Substitutions in a minibinder against restriction endonuclease subunit S

The binder covers a mostly helical surface of restriction endonuclease subunit S from Bacillota, where hydrophobic side chains lie among lysines and an arginine. All structures and binding outcomes here are predictions drawn from a modelled interface, and none is measured.

Target sequence: MRLEEVASISQGIPLNRIRIKKNMDTRKEDVYSFEKESQILVPLNIEEAEQHIPLAEEDMILLNLTSYRAKKILKEDIGKIVPSNYIIIEIRNKNIVNPDYLEWYMDKSQNFARELHKIKQGSTILSIPINEFRKIKLRLPDIQFQRKVGKINELNRKREELYKEKKELIEKLLITMDEGEH

Starting binder: MAELVRETYEFVARAPFPPEMKRVMNRVLDDFANATDLTPEEYEVSLEQLQVISELMQDVAAKLAQ

Folding the sequences together gives this model.
Amino acid sequence: MRLEEVASISQGIPLNRIRIKKNMDTRKEDVYSFEKESQILVPLNIEEAEQHIPLAEEDMILLNLTSYRAKKILKEDIGKIVPSNYIIIEIRNKNIVNPDYLEWYMDKSQNFARELHKIKQGSTILSIPINEFRKIKLRLPDIQFQRKVGKINELNRKREELYKEKKELIEKLLITMDEGEH
Amino acid sequence: MAELVRETYEFVARAPFPPEMKRVMNRVLDDFANATDLTPEEYEVSLEQLQVISELMQDVAAKLAQ
Repeated sequence: MRLEEVASISQGIPLNRIRIKKNMDTRKEDVYSFEKESQILVPLNIEEAEQHIPLAEEDMILLNLTSYRAKKILKEDIGKIVPSNYIIIEIRNKNIVNPDYLEWYMDKSQNFARELHKIKQGSTILSIPINEFRKIKLRLPDIQFQRKVGKINELNRKREELYKEKKELIEKLLITMDEGEH
Repeated sequence: MAELVRETYEFVARAPFPPEMKRVMNRVLDDFANATDLTPEEYEVSLEQLQVISELMQDVAAKLAQ
């Protein structure tokens, strides 16, 4: 089956297309990124924007067009603006495709990496053609298998976060001890 | 717990899972084989992952028995 049969595929917004009209009230809004927080000015009432501004929603999967990494939107990311360096994947039916499984598949599977490589080789320019991305063929196991693998992946993400937090605290402790030695 | 961890390593090695998933499963098992530095919260998450791997073992065994 093709990816577009099981998911809606779109792209984030070029940030320079968010127009601020004269005398429009504005606010700072968070921009989605895998790595670092950033903010831009947007209309206070986002409905007043001239273009649709895509916002991160629960269970969206975002594929980074530079690194080709894929991550599912987490609770803390909901409502952030999705910039144009991400493809947005929205699952149509979670009883056919499990979100945590698809995140793992797009991020780690050699089968998906091979399909992605084929469409990159057909391009003379750096980006993935979104219409070719929609046509990527998926071979998905039954939904019960997807749910179990998806659960392992969800828990693996939580485990990595816990490890990172512990490592950061240890690093801060070591720096404090070094500074105090003087 | 050591016997369960050893049996599960053997299952993961022989099972028809993709290499990427085997790597994740082996890291879960490594947590129990080498778990001197886990916080209680890390341990609980890894234990839950081990339970799911055990369910996958049962599913594979059931399919092979048919």

The binder has 66 residues, so every residue numbered above 100 belongs to the target. Each mutant is made from, and compared with, the best design so far, called the parent.

The first mutant combines Glu41Tyr and Gln49Tyr in the binder's third helix. Glu41 rests on target Leu162, while Gln49 touches Leu155 and hydrogen bonds to the backbone of Ile152. Once both tyrosines are in the sequence, predicted affinity is lower. No reliable bound arrangement emerges, so contacts cannot show which substitution is responsible.

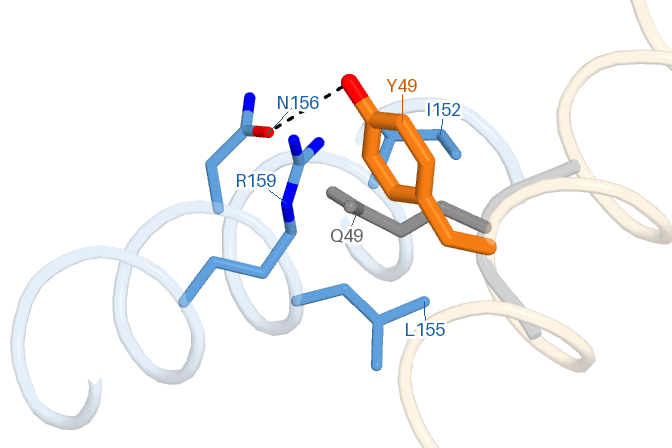
Gln49Tyr is shown with the old side chain in gray, the new one in orange, and target Ile152, Leu155, Asn156 and Arg159 in blue. In every panel, a dashed line is a polar contact in that particular model; the discussion ignores those that don't recur across predictions.

Gln49His alone replaces the same glutamine beside Ile152 and Leu155. When it is applied, contact with the target should strengthen. Histidine keeps the backbone hydrogen bond, adds one to Arg159, and lies against Ile152, Leu155, Asn156 and Arg159. Its compact ring probably fills the site more fully, although binder Phe17, Met21 and Val24 give up some contact. This mutant becomes the parent.

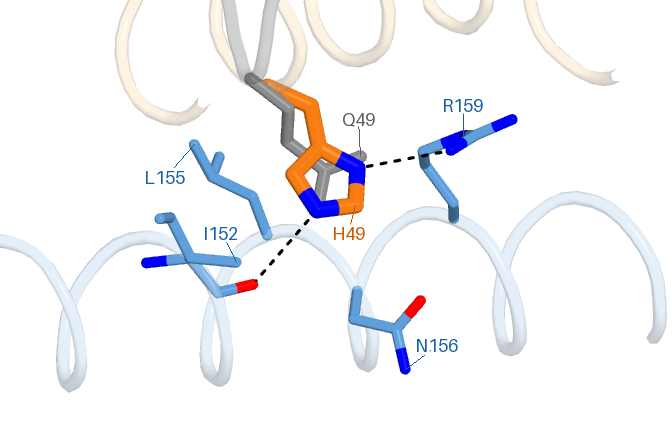
Gln49His is shown with target Ile152, Leu155, Asn156 and Arg159.

His49Leu exchanges that hydrogen-bonding ring for an aliphatic side chain, and Leu56Phe, two turns along the helix, replaces a leucine touching Phe145, Lys148 and Ile152. The double variant is predicted to gain affinity. Leu49 keeps the histidine's neighbours without its hydrogen bonds, Phe56 additionally reaches Val149, and binder Leu38 and Glu42 now meet Tyr163. Better hydrophobic packing is a likely reason, though neither substitution can be credited separately. Both are carried forward.

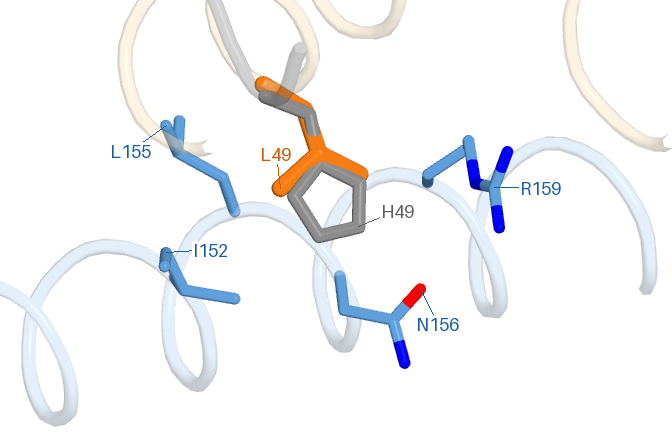
His49Leu is shown with target Ile152, Leu155, Asn156 and Arg159.

Ser54Ala changes a third-helix residue that has no lasting contact with the target. The computed change in binding is essentially none. Alanine makes no lasting contact either, which suggests the position lies outside the interface. The parent keeps serine.

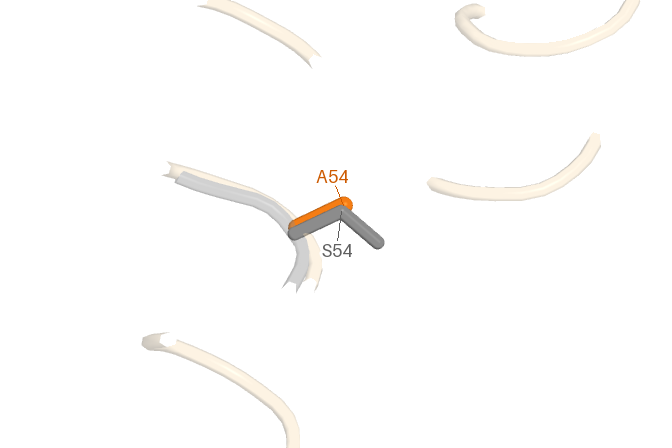
Ser54Ala is shown with no target residue near enough to draw.

Glu48Leu replaces a glutamate that forms a salt bridge with Lys151 and leans on Leu155. The thing to know about this substitution is that it should leave the interaction about as it is. Leucine loses the charge pair but still touches Leu155, so the bridge may be dispensable or offset by hydrophobic contact. Glu48 stays.

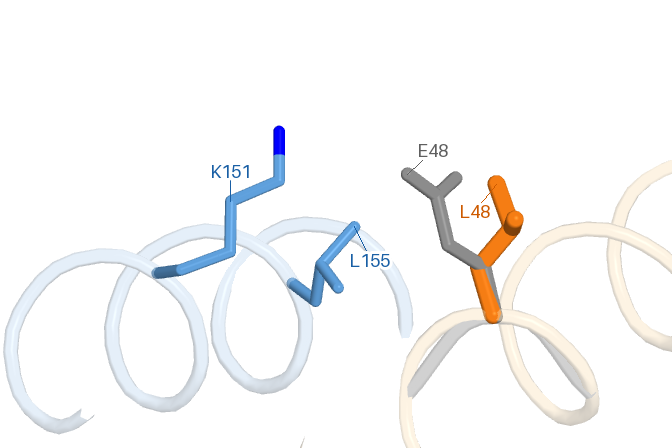
Glu48Leu is shown beside target Lys151 and Leu155.

Leu49Met and Phe56Trp alter the leucine among Ile152, Leu155, Asn156 and Arg159 and the ring against Phe145, Lys148, Val149 and Ile152. The expected effect on affinity is strongly detrimental. Met49 loses Ile152, Trp56 loses Lys148, and more distant contacts with Tyr163 and Lys166 disappear. The longer or bulkier side chains may shift the whole helix, but their effects cannot be separated.

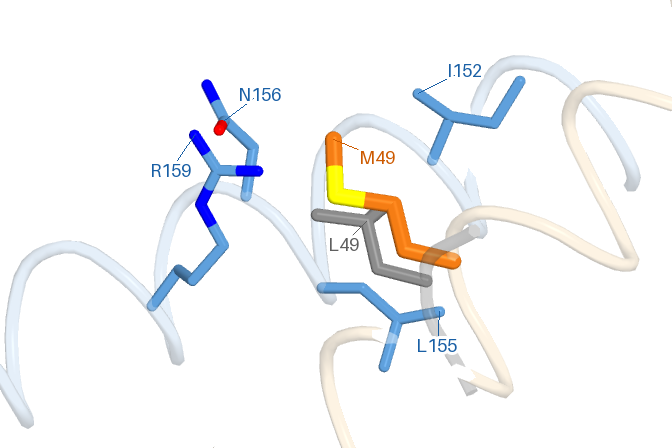
Leu49Met is shown with target Ile152, Leu155, Asn156 and Arg159.

Leu38Ile, in the loop before the third helix, comes with Glu41Val. In the parent, Leu38 touches Tyr163 and Glu41 touches Leu162. With both substitutions in the sequence, modelled affinity is much lower. Val41 still meets Leu162, but Ile38 has no lasting target contact and Leu49 loses Asn156. Branching close to the backbone may suit this junction of loop and helix poorly.

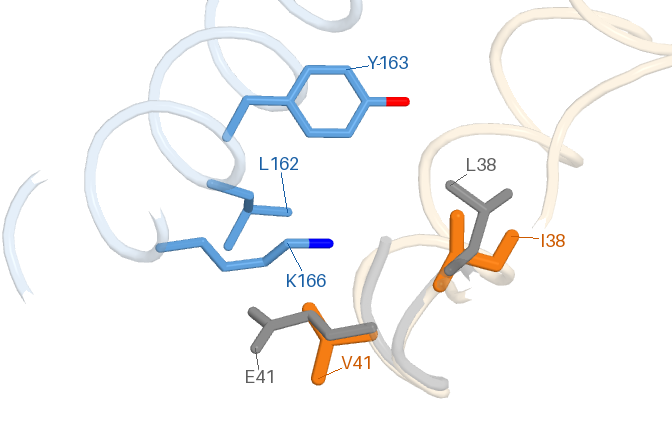
Leu38Ile and Glu41Val are shown with target Leu162, Tyr163 and Lys166.

Glu41Val now appears alone, at the position resting on Leu162. When it is applied, binding is expected to weaken, though less than with the pair. Valine retains Leu162, yet Leu38 leaves Tyr163 and the backbone of Asp37 loses its hydrogen bond to Lys166. Valine's low helix propensity may disturb the adjoining loop, and the comparison suggests Leu38Ile adds a cost of its own.

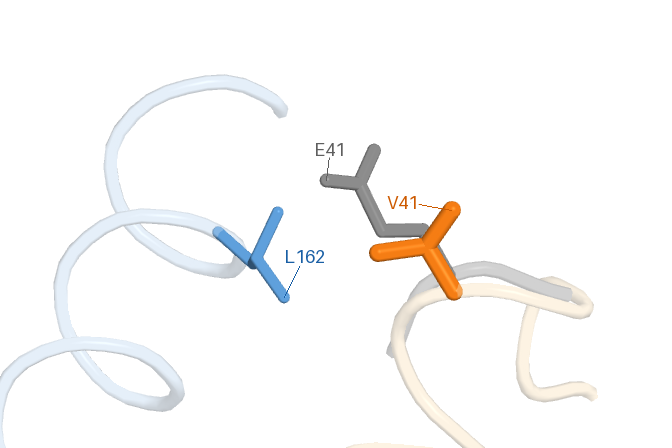
Glu41Val is shown beside target Leu162.

Phe56Gly removes the ring that covers Phe145, Lys148, Val149 and Ile152. This variant loses affinity in the model. Glycine only grazes Phe145 and Lys148, and new contacts from binder Val52, Glu55 and Asp59 do not make up the difference. An uncovered hydrophobic patch and a more flexible helix are plausible causes.

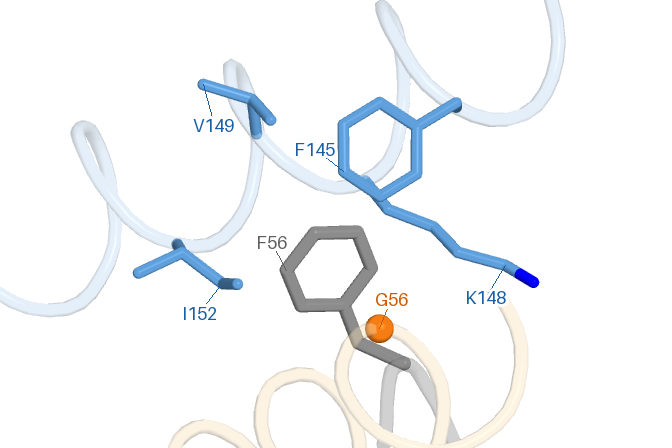
Phe56Gly is shown with target Phe145, Lys148, Val149 and Ile152.

Phe56Glu puts a carboxylate in place of the same ring, near Lys148 and its hydrophobic neighbours. The computed change in binding is a large decrease. The binder cannot be placed on the target with confidence. Burying a charge in this patch probably costs more than pairing with the lysine could return.

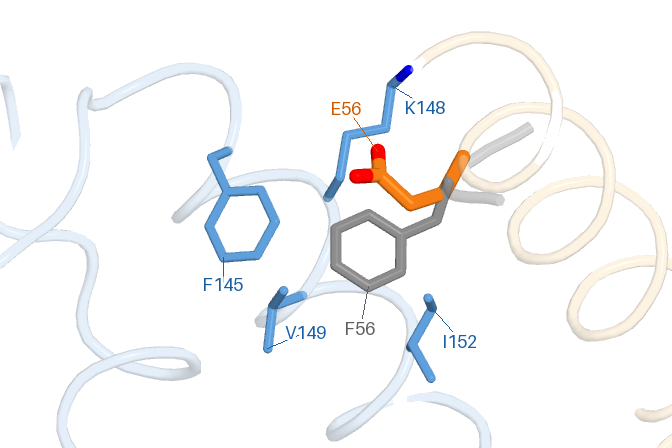
Phe56Glu is shown with target Phe145, Lys148, Val149 and Ile152.

Leu49Phe and Val52Tyr introduce aromatic rings at the middle of the interface, where Leu49 spans Ile152 to Arg159 and Val52 touches Lys151 and Ile152. The point to note is that the pair greatly weakens the predicted interaction. No dependable complex is obtained. Crowding between the helices is a possible cause, from either ring or both.

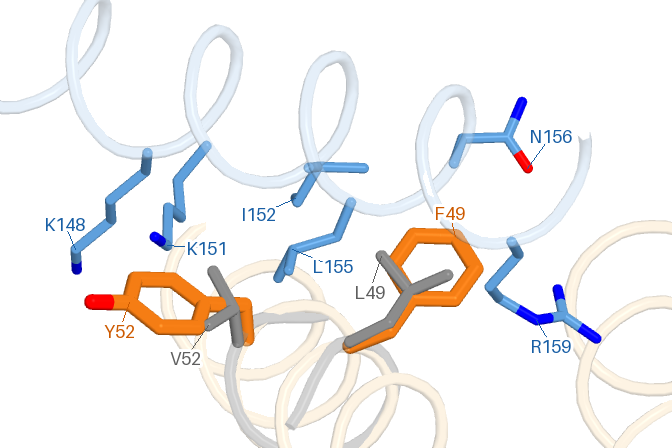
Leu49Phe and Val52Tyr are shown with target Lys148, Lys151, Ile152, Leu155, Asn156 and Arg159.

Glu41Arg reverses the charge of the residue lying on Leu162. No appreciable effect on affinity is expected. Arginine keeps that contact, so a long, helix-friendly side chain seems to matter more here than charge, consistent with the valine result. The parent retains Glu41.

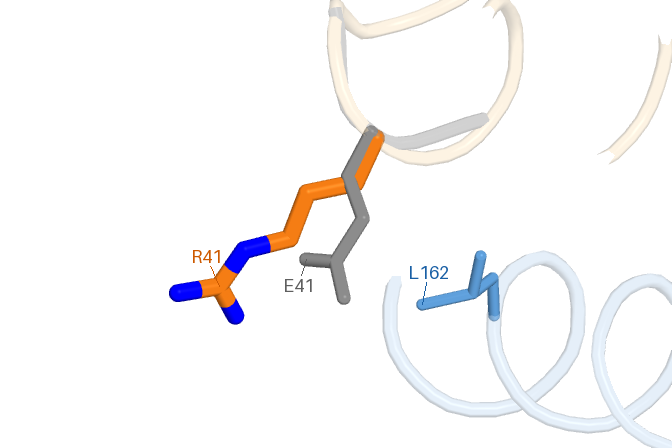
Glu41Arg is shown beside target Leu162.

Leu49Phe alone changes the leucine surrounded by Ile152, Leu155, Asn156 and Arg159. Once it is in the sequence, predicted affinity is far lower, again without a trustworthy bound structure. Val52Tyr is therefore not needed for a large loss. The site seems to accommodate leucine or histidine's smaller ring but not a six-membered ring, which also fits the mutant containing Gln49Tyr.

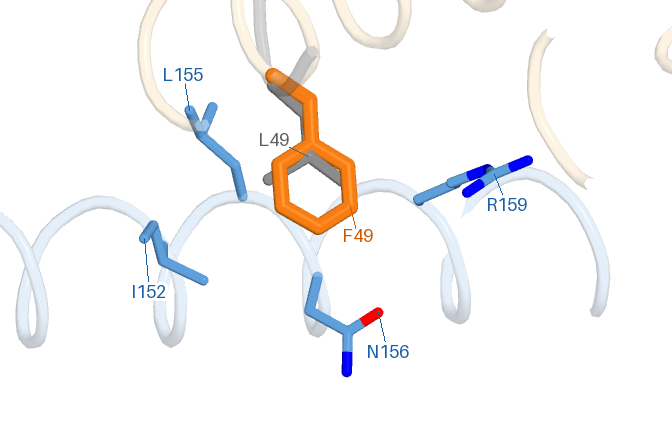
Leu49Phe is shown with target Ile152, Leu155, Asn156 and Arg159.

Val45Asn places an amide where valine sits against Lys158, Arg159 and Leu162. When it is applied, modelled binding persists about unchanged. Asparagine touches Lys158 and hydrogen bonds to the backbone of Leu155, and Glu41 gains a salt bridge with Lys158. These polar gains may balance lost packing, including that on Tyr163. Val45 is retained.

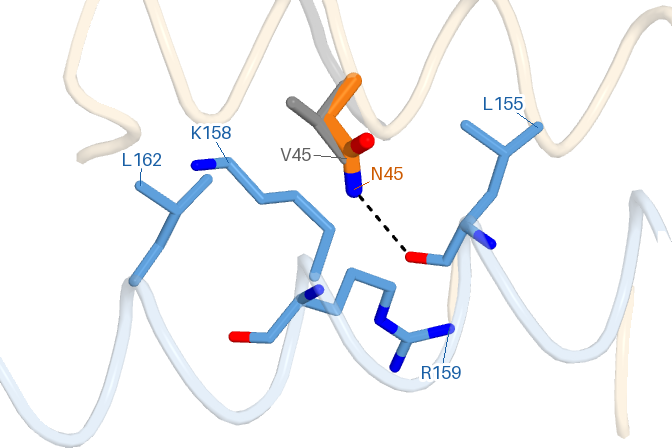
Val45Asn is shown with target Leu155, Lys158, Arg159 and Leu162.

Ser46Leu enlarges a third-helix residue that only brushes Arg159 and Tyr163. The variant is predicted to lose affinity. Leu46 settles against Arg159, but Leu38 and Glu42 lose Tyr163, and Leu49 loses Asn156. The added bulk appears to displace its neighbours from the target.

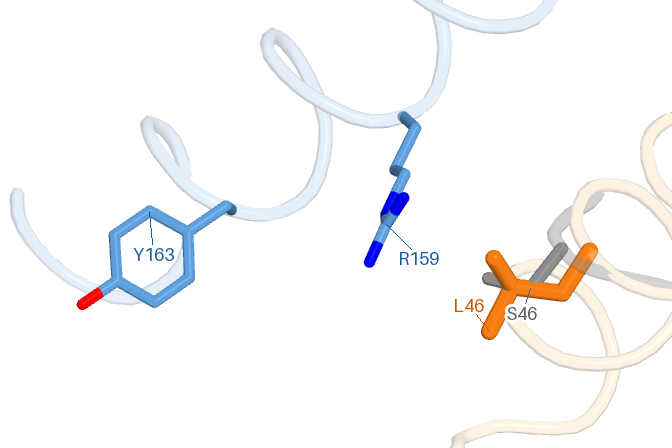
Ser46Leu is shown beside target Arg159 and Tyr163.

Val45Ala shortens the side chain that meets Lys158, Arg159 and Leu162. The computed change in binding is a steep decrease. Alanine scarcely reaches Leu162, and the salt bridge from Glu48 to Lys151 is lost. Unlike asparagine, alanine offers no side-chain hydrogen bond in exchange for the missing packing, which may explain the difference.

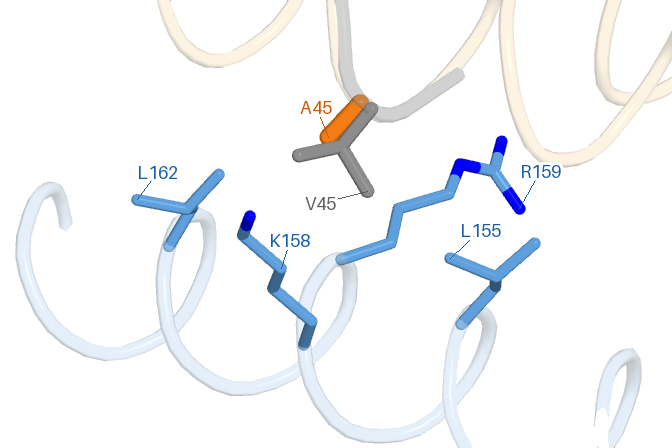
Val45Ala is shown with target Leu155, Lys158, Arg159 and Leu162.

Glu42Leu, early in the third helix, replaces a glutamate that touches Leu162 and Tyr163 and forms a salt bridge with Lys166. The thing to know here is that the predicted interaction strengthens. Leucine gives up the bridge and nestles against Arg159, Leu162 and Tyr163, while Phe32 regains contact with Arg159 and Ser46 hydrogen bonds to it. This largely nonpolar site probably rewards packing more than an exposed charge pair. This mutant becomes the parent.

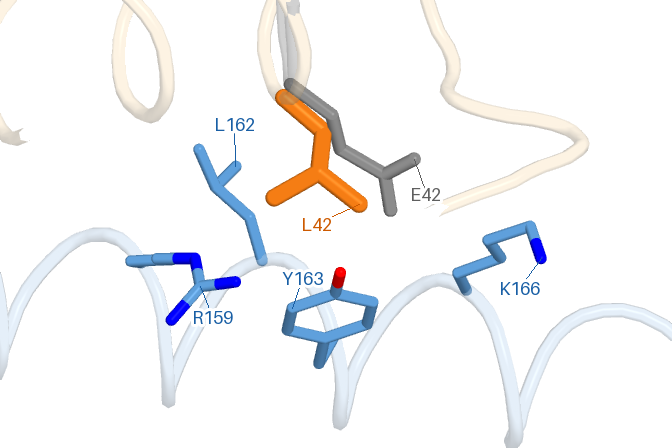
Glu42Leu is shown with target Arg159, Leu162, Tyr163 and Lys166.

Val52Pro changes the mid-helix valine that contacts Lys151 and Ile152. The expected effect on affinity is severely detrimental. Proline keeps only Ile152, Phe56 loses Lys148, and the salt bridges from Glu48 to Lys151 and from Lys63 to Asp142 disappear. Proline cannot donate a backbone hydrogen bond and probably bends the helix.

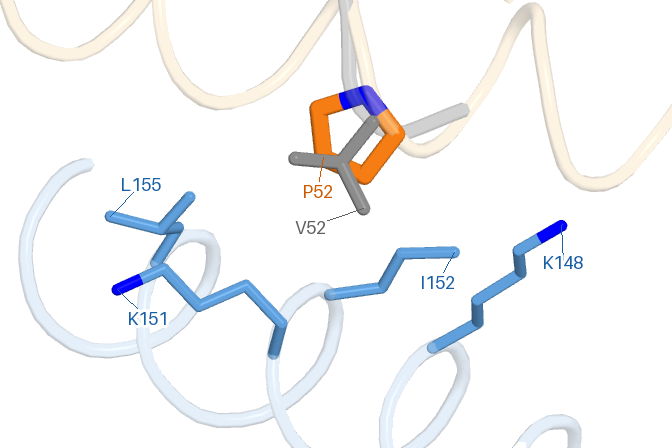
Val52Pro is shown with target Lys148, Lys151, Ile152 and Leu155.

The best design carries Glu42Leu, Gln49Leu and Leu56Phe relative to the start. It is predicted to bind far better than the starting binder, and its interface is modelled with confidence.

Final binder: MAELVRETYEFVARAPFPPEMKRVMNRVLDDFANATDLTPELYEVSLELLQVISEFMQDVAAKLAQ

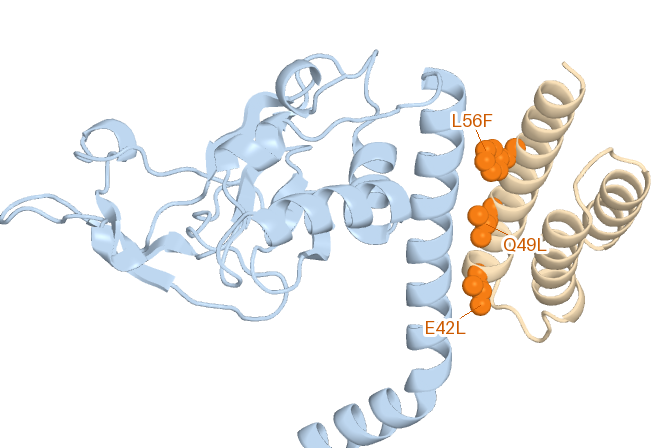
The final complex is shown with the target in pale blue, the binder in pale orange, and side chains that differ from the start as orange spheres.

The predictions favor an unbroken helix that lays well-sized hydrophobic side chains along this target. Leucine at binder position 42 meets Arg159, Leu162 and Tyr163, leucine at 49 fits among Ile152, Leu155 and Asn156, and phenylalanine at 56 covers the patch around Phe145 and Val149, though the last two gain their place only as a pair. Between them, Val52 rests on Lys151 and Ile152, and position 45 needs valine's packing or a compensating polar contact such as asparagine's. Around this strip, binder Asp31, Glu48, Asp59 and Lys63 pair with target Arg159, Lys151, Lys148 and Asp142, respectively. There is some freedom at 41, 48 and 54, which tolerate arginine, leucine and alanine in that order.

The predictions disfavor a six-membered ring at 49, glycine or glutamate at 56, alanine at 45, leucine's bulk at 46, valine at 41 and proline at 52. They also disfavor adding isoleucine at 38 to Val41, and combining methionine at 49 with tryptophan at 56.